Designing a minibinder for the AMP-binding enzyme C-terminal domain-containing protein of Limnofasciculus baicalensis

Target sequence: MEKAIATIPGVETVAVVARGETLRGKGIIAYCTLTPGKSLNQEEIQTACFEILPRRAIPDRICILEALPLLPTGKVDLQKLVDTATSVNKNK

Starting binder sequence: SAQRKMKALILRELINRKRNGKEITPYFFVNVMKRIVREIAREFGYSEELVYIEGQYEAWDALQELVAMGMLSKEEARELLRAFTKHVMDVLNN

A model of the two together, with the target as the first chain:
């Protein structure tokens, strides 16, 4: 899933979080960073996902970040992304 | 099911549009989807946000059927989905 999304031209890094519910089941949010100098928007990434991923793996939301949050180890801080997703959805 | 009805409504609107000799523009498509989302949400008791999210999948399936029928190009289908997805993101972010 993350590896496939990272193959989209202009996408540099990807982290996927399972959050919330959809009519299909558990929601999927993909957090992406862009290759420096590239201009790519959320809907372009989403549309590419529809073409390259199986229906069950397609994220319901794309979020573009300047950088993914990292742990001191250098790995992606998935808990921080989960907290971000919860905060955004809770007030909307 | 809401998903099946949604796809059927999308197909009917798009096929009728093409059979009447009219262009399926991004503006037309987004407005059709907004109406269908509202109708499905009301009929099945779902929030419009949930139906907008699901609508992307049903829209893509319907658009791919029109491509298979020769009524749209792959590029046109991408453009239409992109336009609707932009609207969905606007709804979810507000």
């Amino acid at each position: 899933m993350e590896k496939a999304i990272a193959t989209i031209p202009g996408v540099e890094t990807v982290a996927v979080v399972a959050r919330g519910e959809t009519l299909r089941g558990k929601g999927i949010i993909a957090y992406c960073t862009l290759t420096p100098g590239k201009s790519l928007n959320q809907e372009e990434i989403q549309t590419a996902c529809f073409e390259i991923l199986p229906r069950r793996a397609i994220p319901d939301r794309i979020c573009i970040l300047e950088a993914l949050p990292l742990l001191p180890t250098g790995k992606v801080d998935l808990q921080k992304l989960v907290d971000t997703a919860t905060s955004v959805n809770k007030n909307k | 099911s809401a998903q099946r009805k949604m796809k059927a409504l999308i197909l009917r609107e798009l096929i009728n549009r093409k059979r009447n000799g009219k262009e399926i523009t991004p503006y037309f498509f987004v407005n059709v989807m907004k109406r269908i989302v509202r109708e499905i949400a009301r009929e099945f008791g779902y929030s419009e946000e949930l139906v907008y999210i699901e609508g992307q999948y049903e829209a893509w399936d319907a658009l791919q059927e029109l491509v298979a029928m020769g009524m749209l190009s792959k590029e046109e289908a991408r453009e239409l989905l992109r336009a609707f997805t932009k609207h969905v993101m606007d709804v979810l972010n507000n």

All structures and binding effects described here are computed, not measured.

1. Problem: The binder's A68, in helix 3, makes no lasting contact with the target. How does A68K affect the predicted favourability of binding compared with the parent, the best design so far? Solution: It is essentially unaffected. Lysine finds no steady partner either, so the position probably lies outside the interface. The starting design remains the parent.

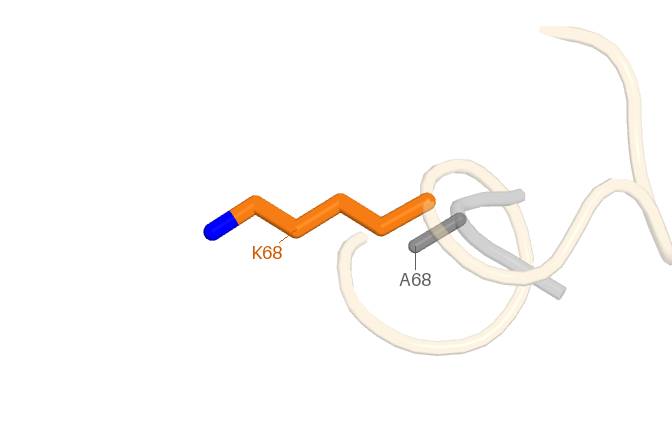
A68K has no target residue near enough to draw; close-ups show the old side chain in gray, the new in orange and target residues in blue. Only one of the repeated predictions is pictured each time, with dashes for its possible hydrogen bonds; the discussion ignores those that don't recur across predictions.

2. Problem: The binder's loop residue Y46 rests against the target's L23. Is the Y46L variant a predicted upgrade or downgrade? Solution: Neither; it is a sideways move, and the parent stays. Leucine also reaches L23, suggesting that this greasy contact needs neither a ring nor a hydroxyl.

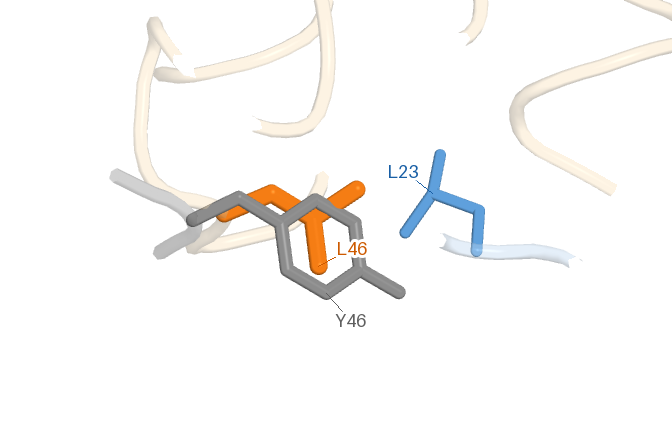
Y46L beside the target's L23.

3. Problem: The binder's L50, in helix 3, touches the target's T22, while its terminal N94 has no steady partner. Would L50Y with N94Y hurt the predicted grip? Solution: Yes, the predicted grip is far weaker, and both are dropped. The variant cannot be placed reliably on the target. A tyrosine at 50 may crowd the loop around T22, but neither change is tested alone.

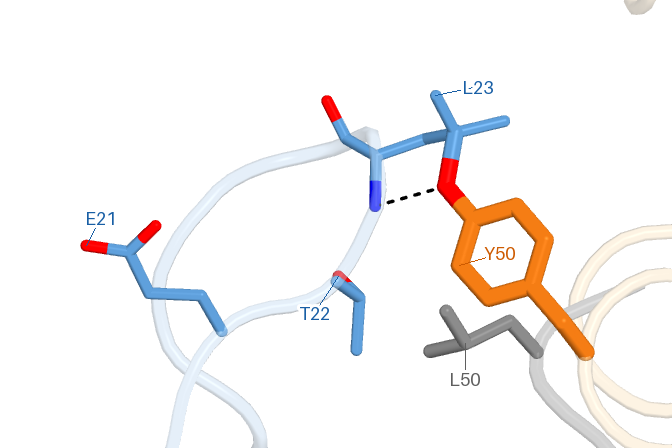
L50Y with the target's E21, T22 and L23.

4. Problem: Y46V shrinks the binder side chain that meets the target's L23, and N94P alters the free end of the chain. Is this variant predicted to bind more tightly than the parent? Solution: No, predicted binding is essentially unchanged, and neither is kept. Valine still touches L23 and proline gains no partner. A small hydrophobic group seems sufficient at 46.

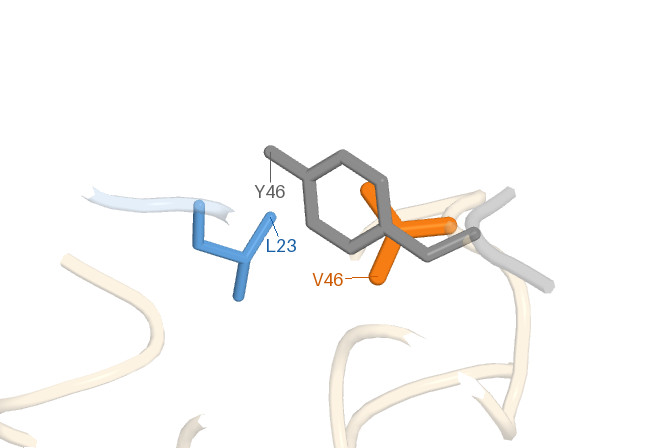
Y46V next to the target's L23.

5. Problem: The binder's L92, late in helix 4, lies against the target's R61. Is L92I expected to undermine what the parent does well? Solution: No, it keeps pace in the predictions, without replacing the parent. Isoleucine preserves the contact, presumably because a similarly sized aliphatic group suits the arginine's hydrocarbon stem equally well.

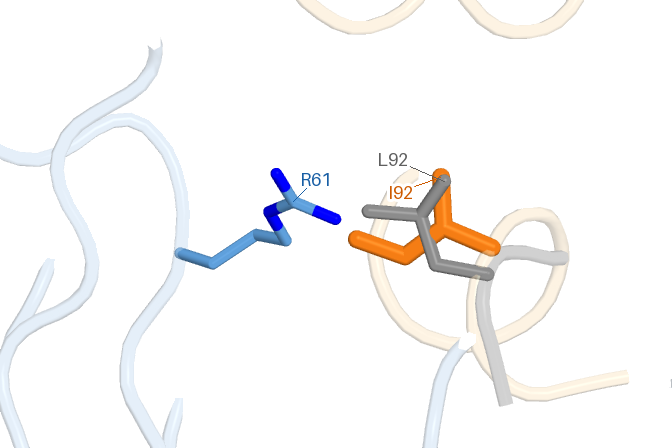
L92I alongside the target's R61.

6. Problem: The binder's R78, in helix 4, leans on the target's T47 and E51 and forms a salt bridge with E51. What does R78Y do to the predicted favourability of binding? Solution: It stays about level, so the parent stands. Tyrosine covers the same residues without the charge pair. Meanwhile the binder's R82 shifts from the target's E43 to a salt bridge with E44, and its Q3 hydrogen-bonds to the backbone of the target's L23. Either the original salt bridge matters little or these gains offset its loss.

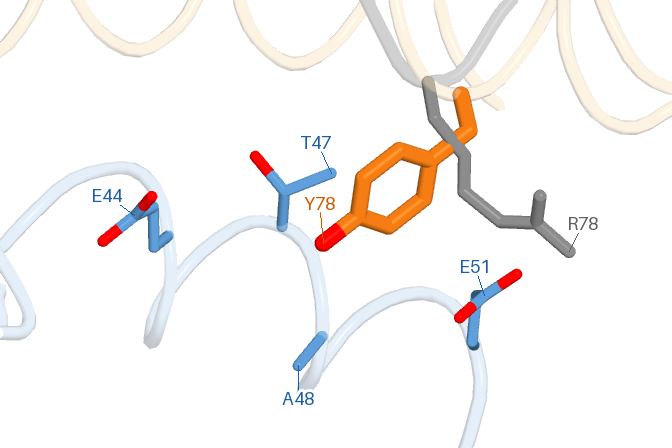
R78Y among the target's E44, T47, A48 and E51.

7. Problem: The binder's T85, in helix 4, sits against the target's E43 and Q46. Is T85V an upgrade or a downgrade for predicted binding? Solution: A predicted upgrade, and it becomes the parent. Valine keeps those neighbours, and the binder's M89, a turn along, now meets the target's Q42, E43 and Q46, although the binder's Y57 loses its packing with the target's R24. Trading hydroxyl for methyl probably avoids burying a polar group and helps the helix settle against the carbon portions of these side chains.

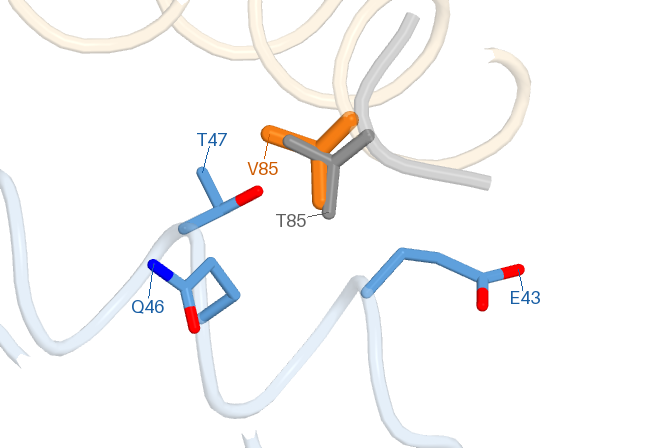
T85V facing the target's E43, Q46 and T47.

8. Problem: The binder's E54, in helix 3, touches the target's L23 and pairs with its R55, while V85 meets the target's E43 and Q46. Would E54M with V85A hurt the predicted grip? Solution: No, binding is expected to hold steady, and neither is adopted. Methionine keeps L23 but loses the salt bridge, and alanine reaches only E43. The binder's Y57 gains hydrogen bonds to the target's R24 and D60, which may compensate. Position 85 may need nonpolar character more than bulk, though the paired changes blur that reading.

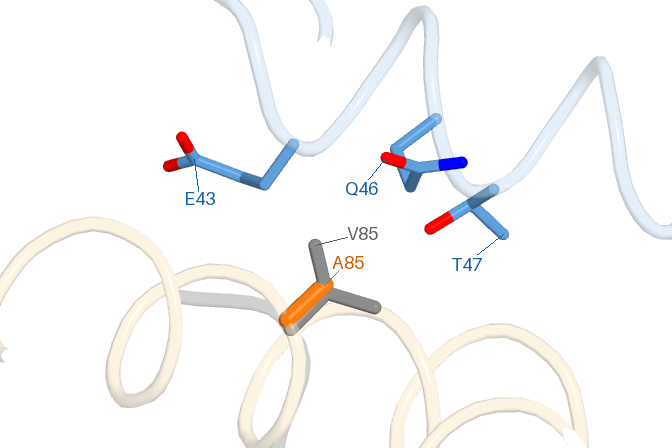
V85A with the target's E43, Q46 and T47.

9. Problem: In the present parent, the binder's L50 nestles against the target's E21, T22 and L23. Does the L50G variant bind more tightly in the predictions? Solution: No; predicted binding is weaker, and leucine stays. Glycine only grazes L23. Removing the side chain likely uncovers the target loop, and glycine may also loosen helix 3.

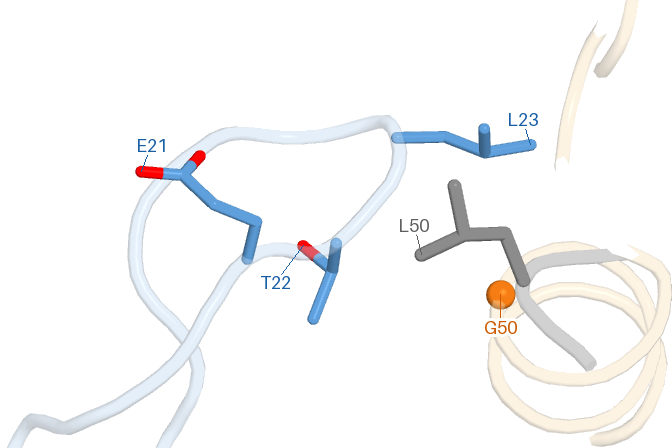
L50G opposite the target's E21, T22 and L23.

10. Problem: The binder's R82, in helix 4, now lies against the target's E44 in a salt bridge. Does R82D undermine the parent's predicted binding? Solution: Yes, the prediction worsens, and the change is discarded. Aspartate hydrogen-bonds to the target's T47, but the salt bridge disappears and the binder's M89 leaves the target's Q42 and E43. A negative charge probably sits poorly beside the acidic E43 and E44.

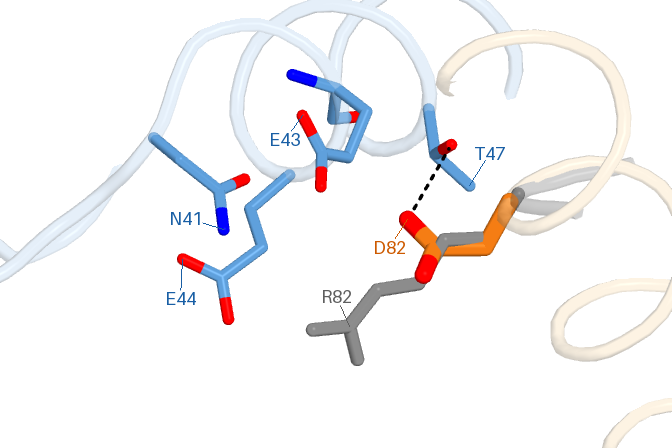
R82D near the target's N41, E43, E44 and T47.

11. Problem: The binder's E58, in helix 3, pairs with the target's R55, and its L81, in helix 4, touches the target's T47 and F50. How do E58M and L81K together affect the predicted favourability of binding? Solution: It goes down, and the parent stays. Methionine hardly reaches R55, and the binder's E54 also loses its salt bridge there. Lysine keeps T47 and F50 and hydrogen-bonds to the target's Q46. Lost charge pairing or a charge placed beside F50 could each be responsible.

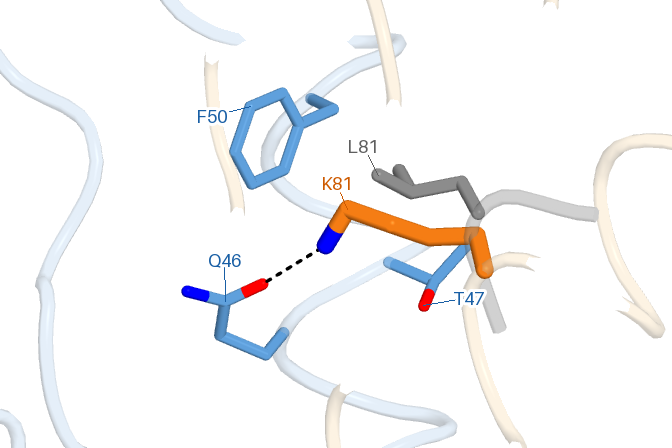
L81K with the target's Q46, T47 and F50.

12. Problem: The binder's E58 and D61, both in helix 3, form salt bridges with the target's R55. Is the variant with E58D and D61E a predicted upgrade or downgrade? Solution: A large predicted downgrade, so it is set aside. The new acids still pair with R55, but the binder's L50 loses the target's T22 and its E54 loses the target's L23. Altered side-chain lengths may shift the helix, though the contacts do not explain so large a drop.

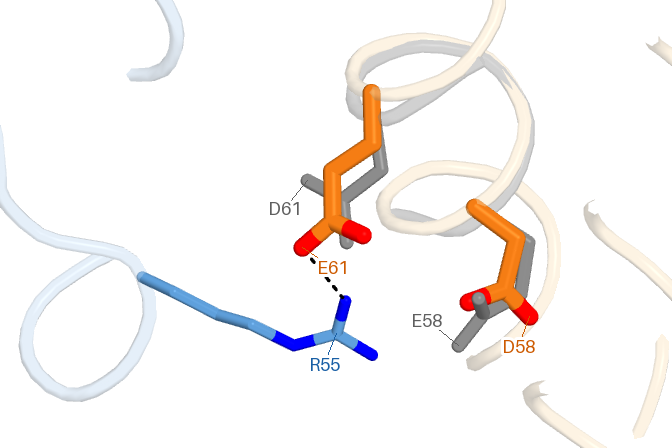
E58D and D61E around the target's R55.

13. Problem: In helix 3, the binder's Y57 touches the target's F50, R55 and I58, hydrogen-bonding to I58's backbone and, through its own backbone, to R55. The binder's W60 meets the target's F50 and E51 and hydrogen-bonds to F50's backbone. Would Y57F with W60F hurt the predicted grip? Solution: No, the predicted grip improves, making this the new parent. Those hydrogen bonds vanish, but F57 keeps its neighbours and adds the target's R24, while F60 retains F50. The binder's Q56 gains hydrogen bonds to the target's Q46 and D60 backbone, and its M89 trades the target's E43 for R61. Plain rings may seat better around F50, but this variant alone cannot divide the credit.

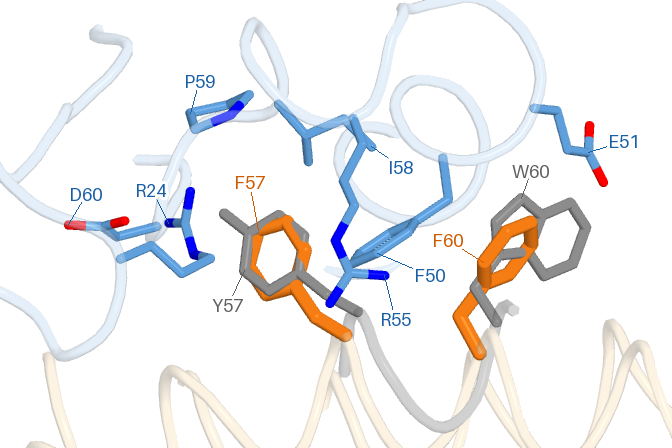
Y57F and W60F amid target residues including R24, F50, E51, R55 and I58.

14. Problem: The binder's L81 now touches only the target's F50. Is the L81F variant predicted to bind more tightly than the parent? Solution: Yes, predicted binding is tighter, and the change is carried forward. Phenylalanine spans the target's T47 and F50, while the binder's E58 switches its salt bridge from the target's R55 to R24. The larger ring probably fills this hydrophobic space more completely.

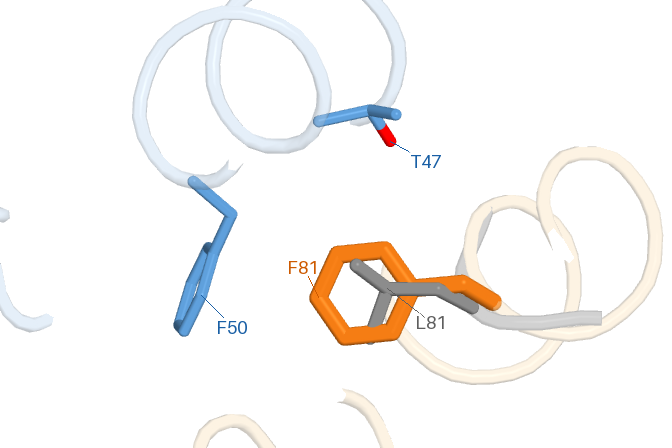
L81F against the target's T47 and F50.

15. Problem: The binder's F60 rests on the target's F50. Does restoring tryptophan with F60W undermine the parent's predicted binding? Solution: No, it keeps pace in the predictions, and F60 stays. Tryptophan adds contact with the target's E51 to no clear benefit. Either ring seems to serve, which suggests that Y57F drove the gain in variant 13, although the parent has since acquired F81.

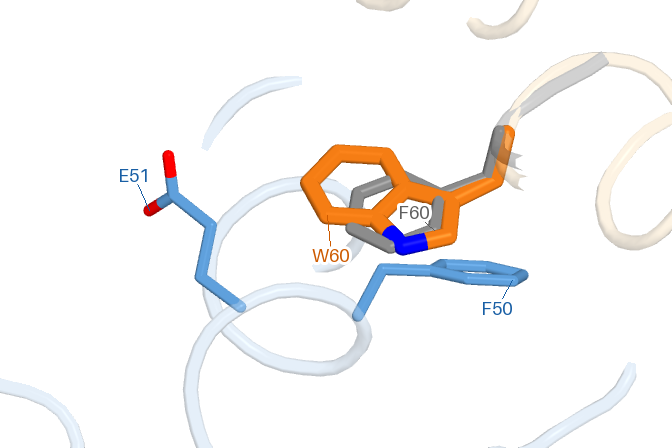
F60W beside the target's F50 and E51.

16. Problem: The binder's Q3, in helix 1, just brushes the target's L23, and its L92 lies against the target's R61, hydrogen-bonding to it through the binder backbone. How do Q3Y and L92Y affect the predicted favourability of binding? Solution: It falls sharply, and both are rejected. Y3 has no steady partner, while Y92 loses the hydrogen bond and only skims the target's R61 and V88. The binder's I53 also leaves the target's T22. Since isoleucine is tolerated at 92, the ring may be too bulky, but Q3Y could share the blame.

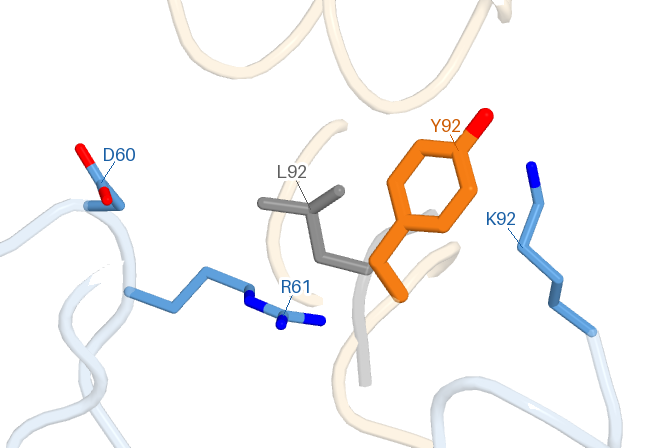
L92Y near the target's D60, R61 and K92.

17. Problem: The binder's Q56, in helix 3, touches the target's F50 and hydrogen-bonds to its Q46 and D60 backbone. Is Q56I a predicted upgrade or downgrade? Solution: A large predicted downgrade, so glutamine stays. Isoleucine keeps F50 but cannot make those hydrogen bonds. The binder's M89 also loses the target's Q46 and R61, and its E58 loses the salt bridge to the target's R24. The amide likely anchors the helix and satisfies polar groups that would otherwise be buried unpaired.

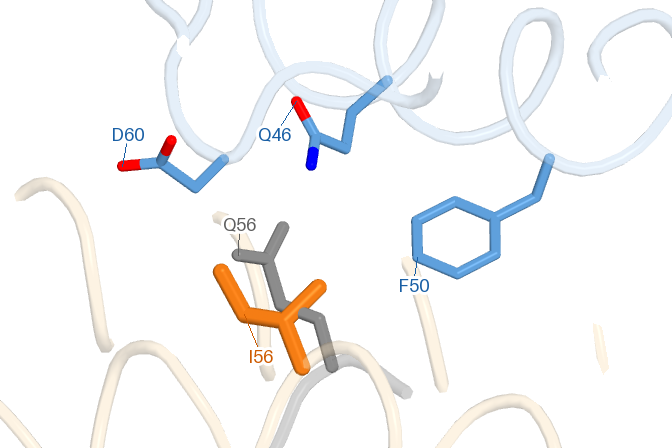
Q56I with the target's Q46, F50 and D60.

The best design overall is variant 14, which carries Y57F, W60F, L81F and T85V. It is predicted to bind far better than the starting design, with a confidently modelled interface.

Final binder sequence: SAQRKMKALILRELINRKRNGKEITPYFFVNVMKRIVREIAREFGYSEELVYIEGQFEAFDALQELVAMGMLSKEEARELFRAFVKHVMDVLNN

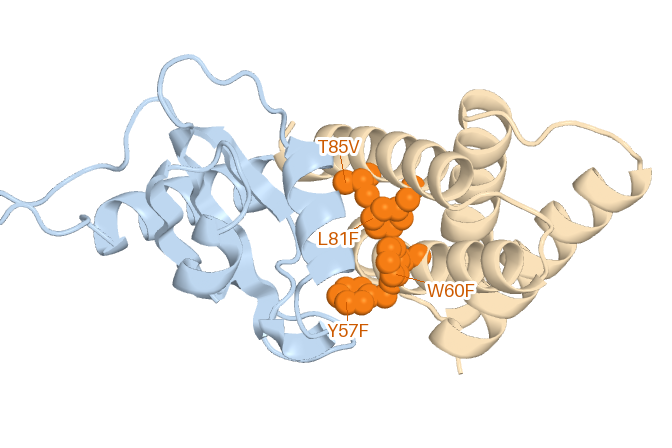
The final complex, with the target in pale blue, the binder in pale orange and side chains that differ from the start as orange spheres.

The predictions favor a binder whose helices 3 and 4 surround the target's F50 with aromatic rings: phenylalanine at 57 and 81, and phenylalanine or tryptophan at 60. Within that cluster they favor a polar glutamine at 56, bonded to the target's Q46 and D60 backbone. Nonpolar side chains suit the edges, with leucine at binder position 50 against the loop around the target's L23, valine at 85 against its E43 and Q46, and leucine or isoleucine at 92 against its R61. The favored charges complement the target: E58 and D61 of the binder face the target's R24 and R55, and the binder's R82 faces the acidic E43 and E44. Binder positions 46, 68 and 78 appear forgiving.

The predictions disfavor glycine at binder position 50, aspartate at 82 and isoleucine at 56. On the less certain evidence of paired changes, they also argue against tyrosine at 50 or 92, methionine at 58 with lysine at 81, and swapping the acids at 58 and 61.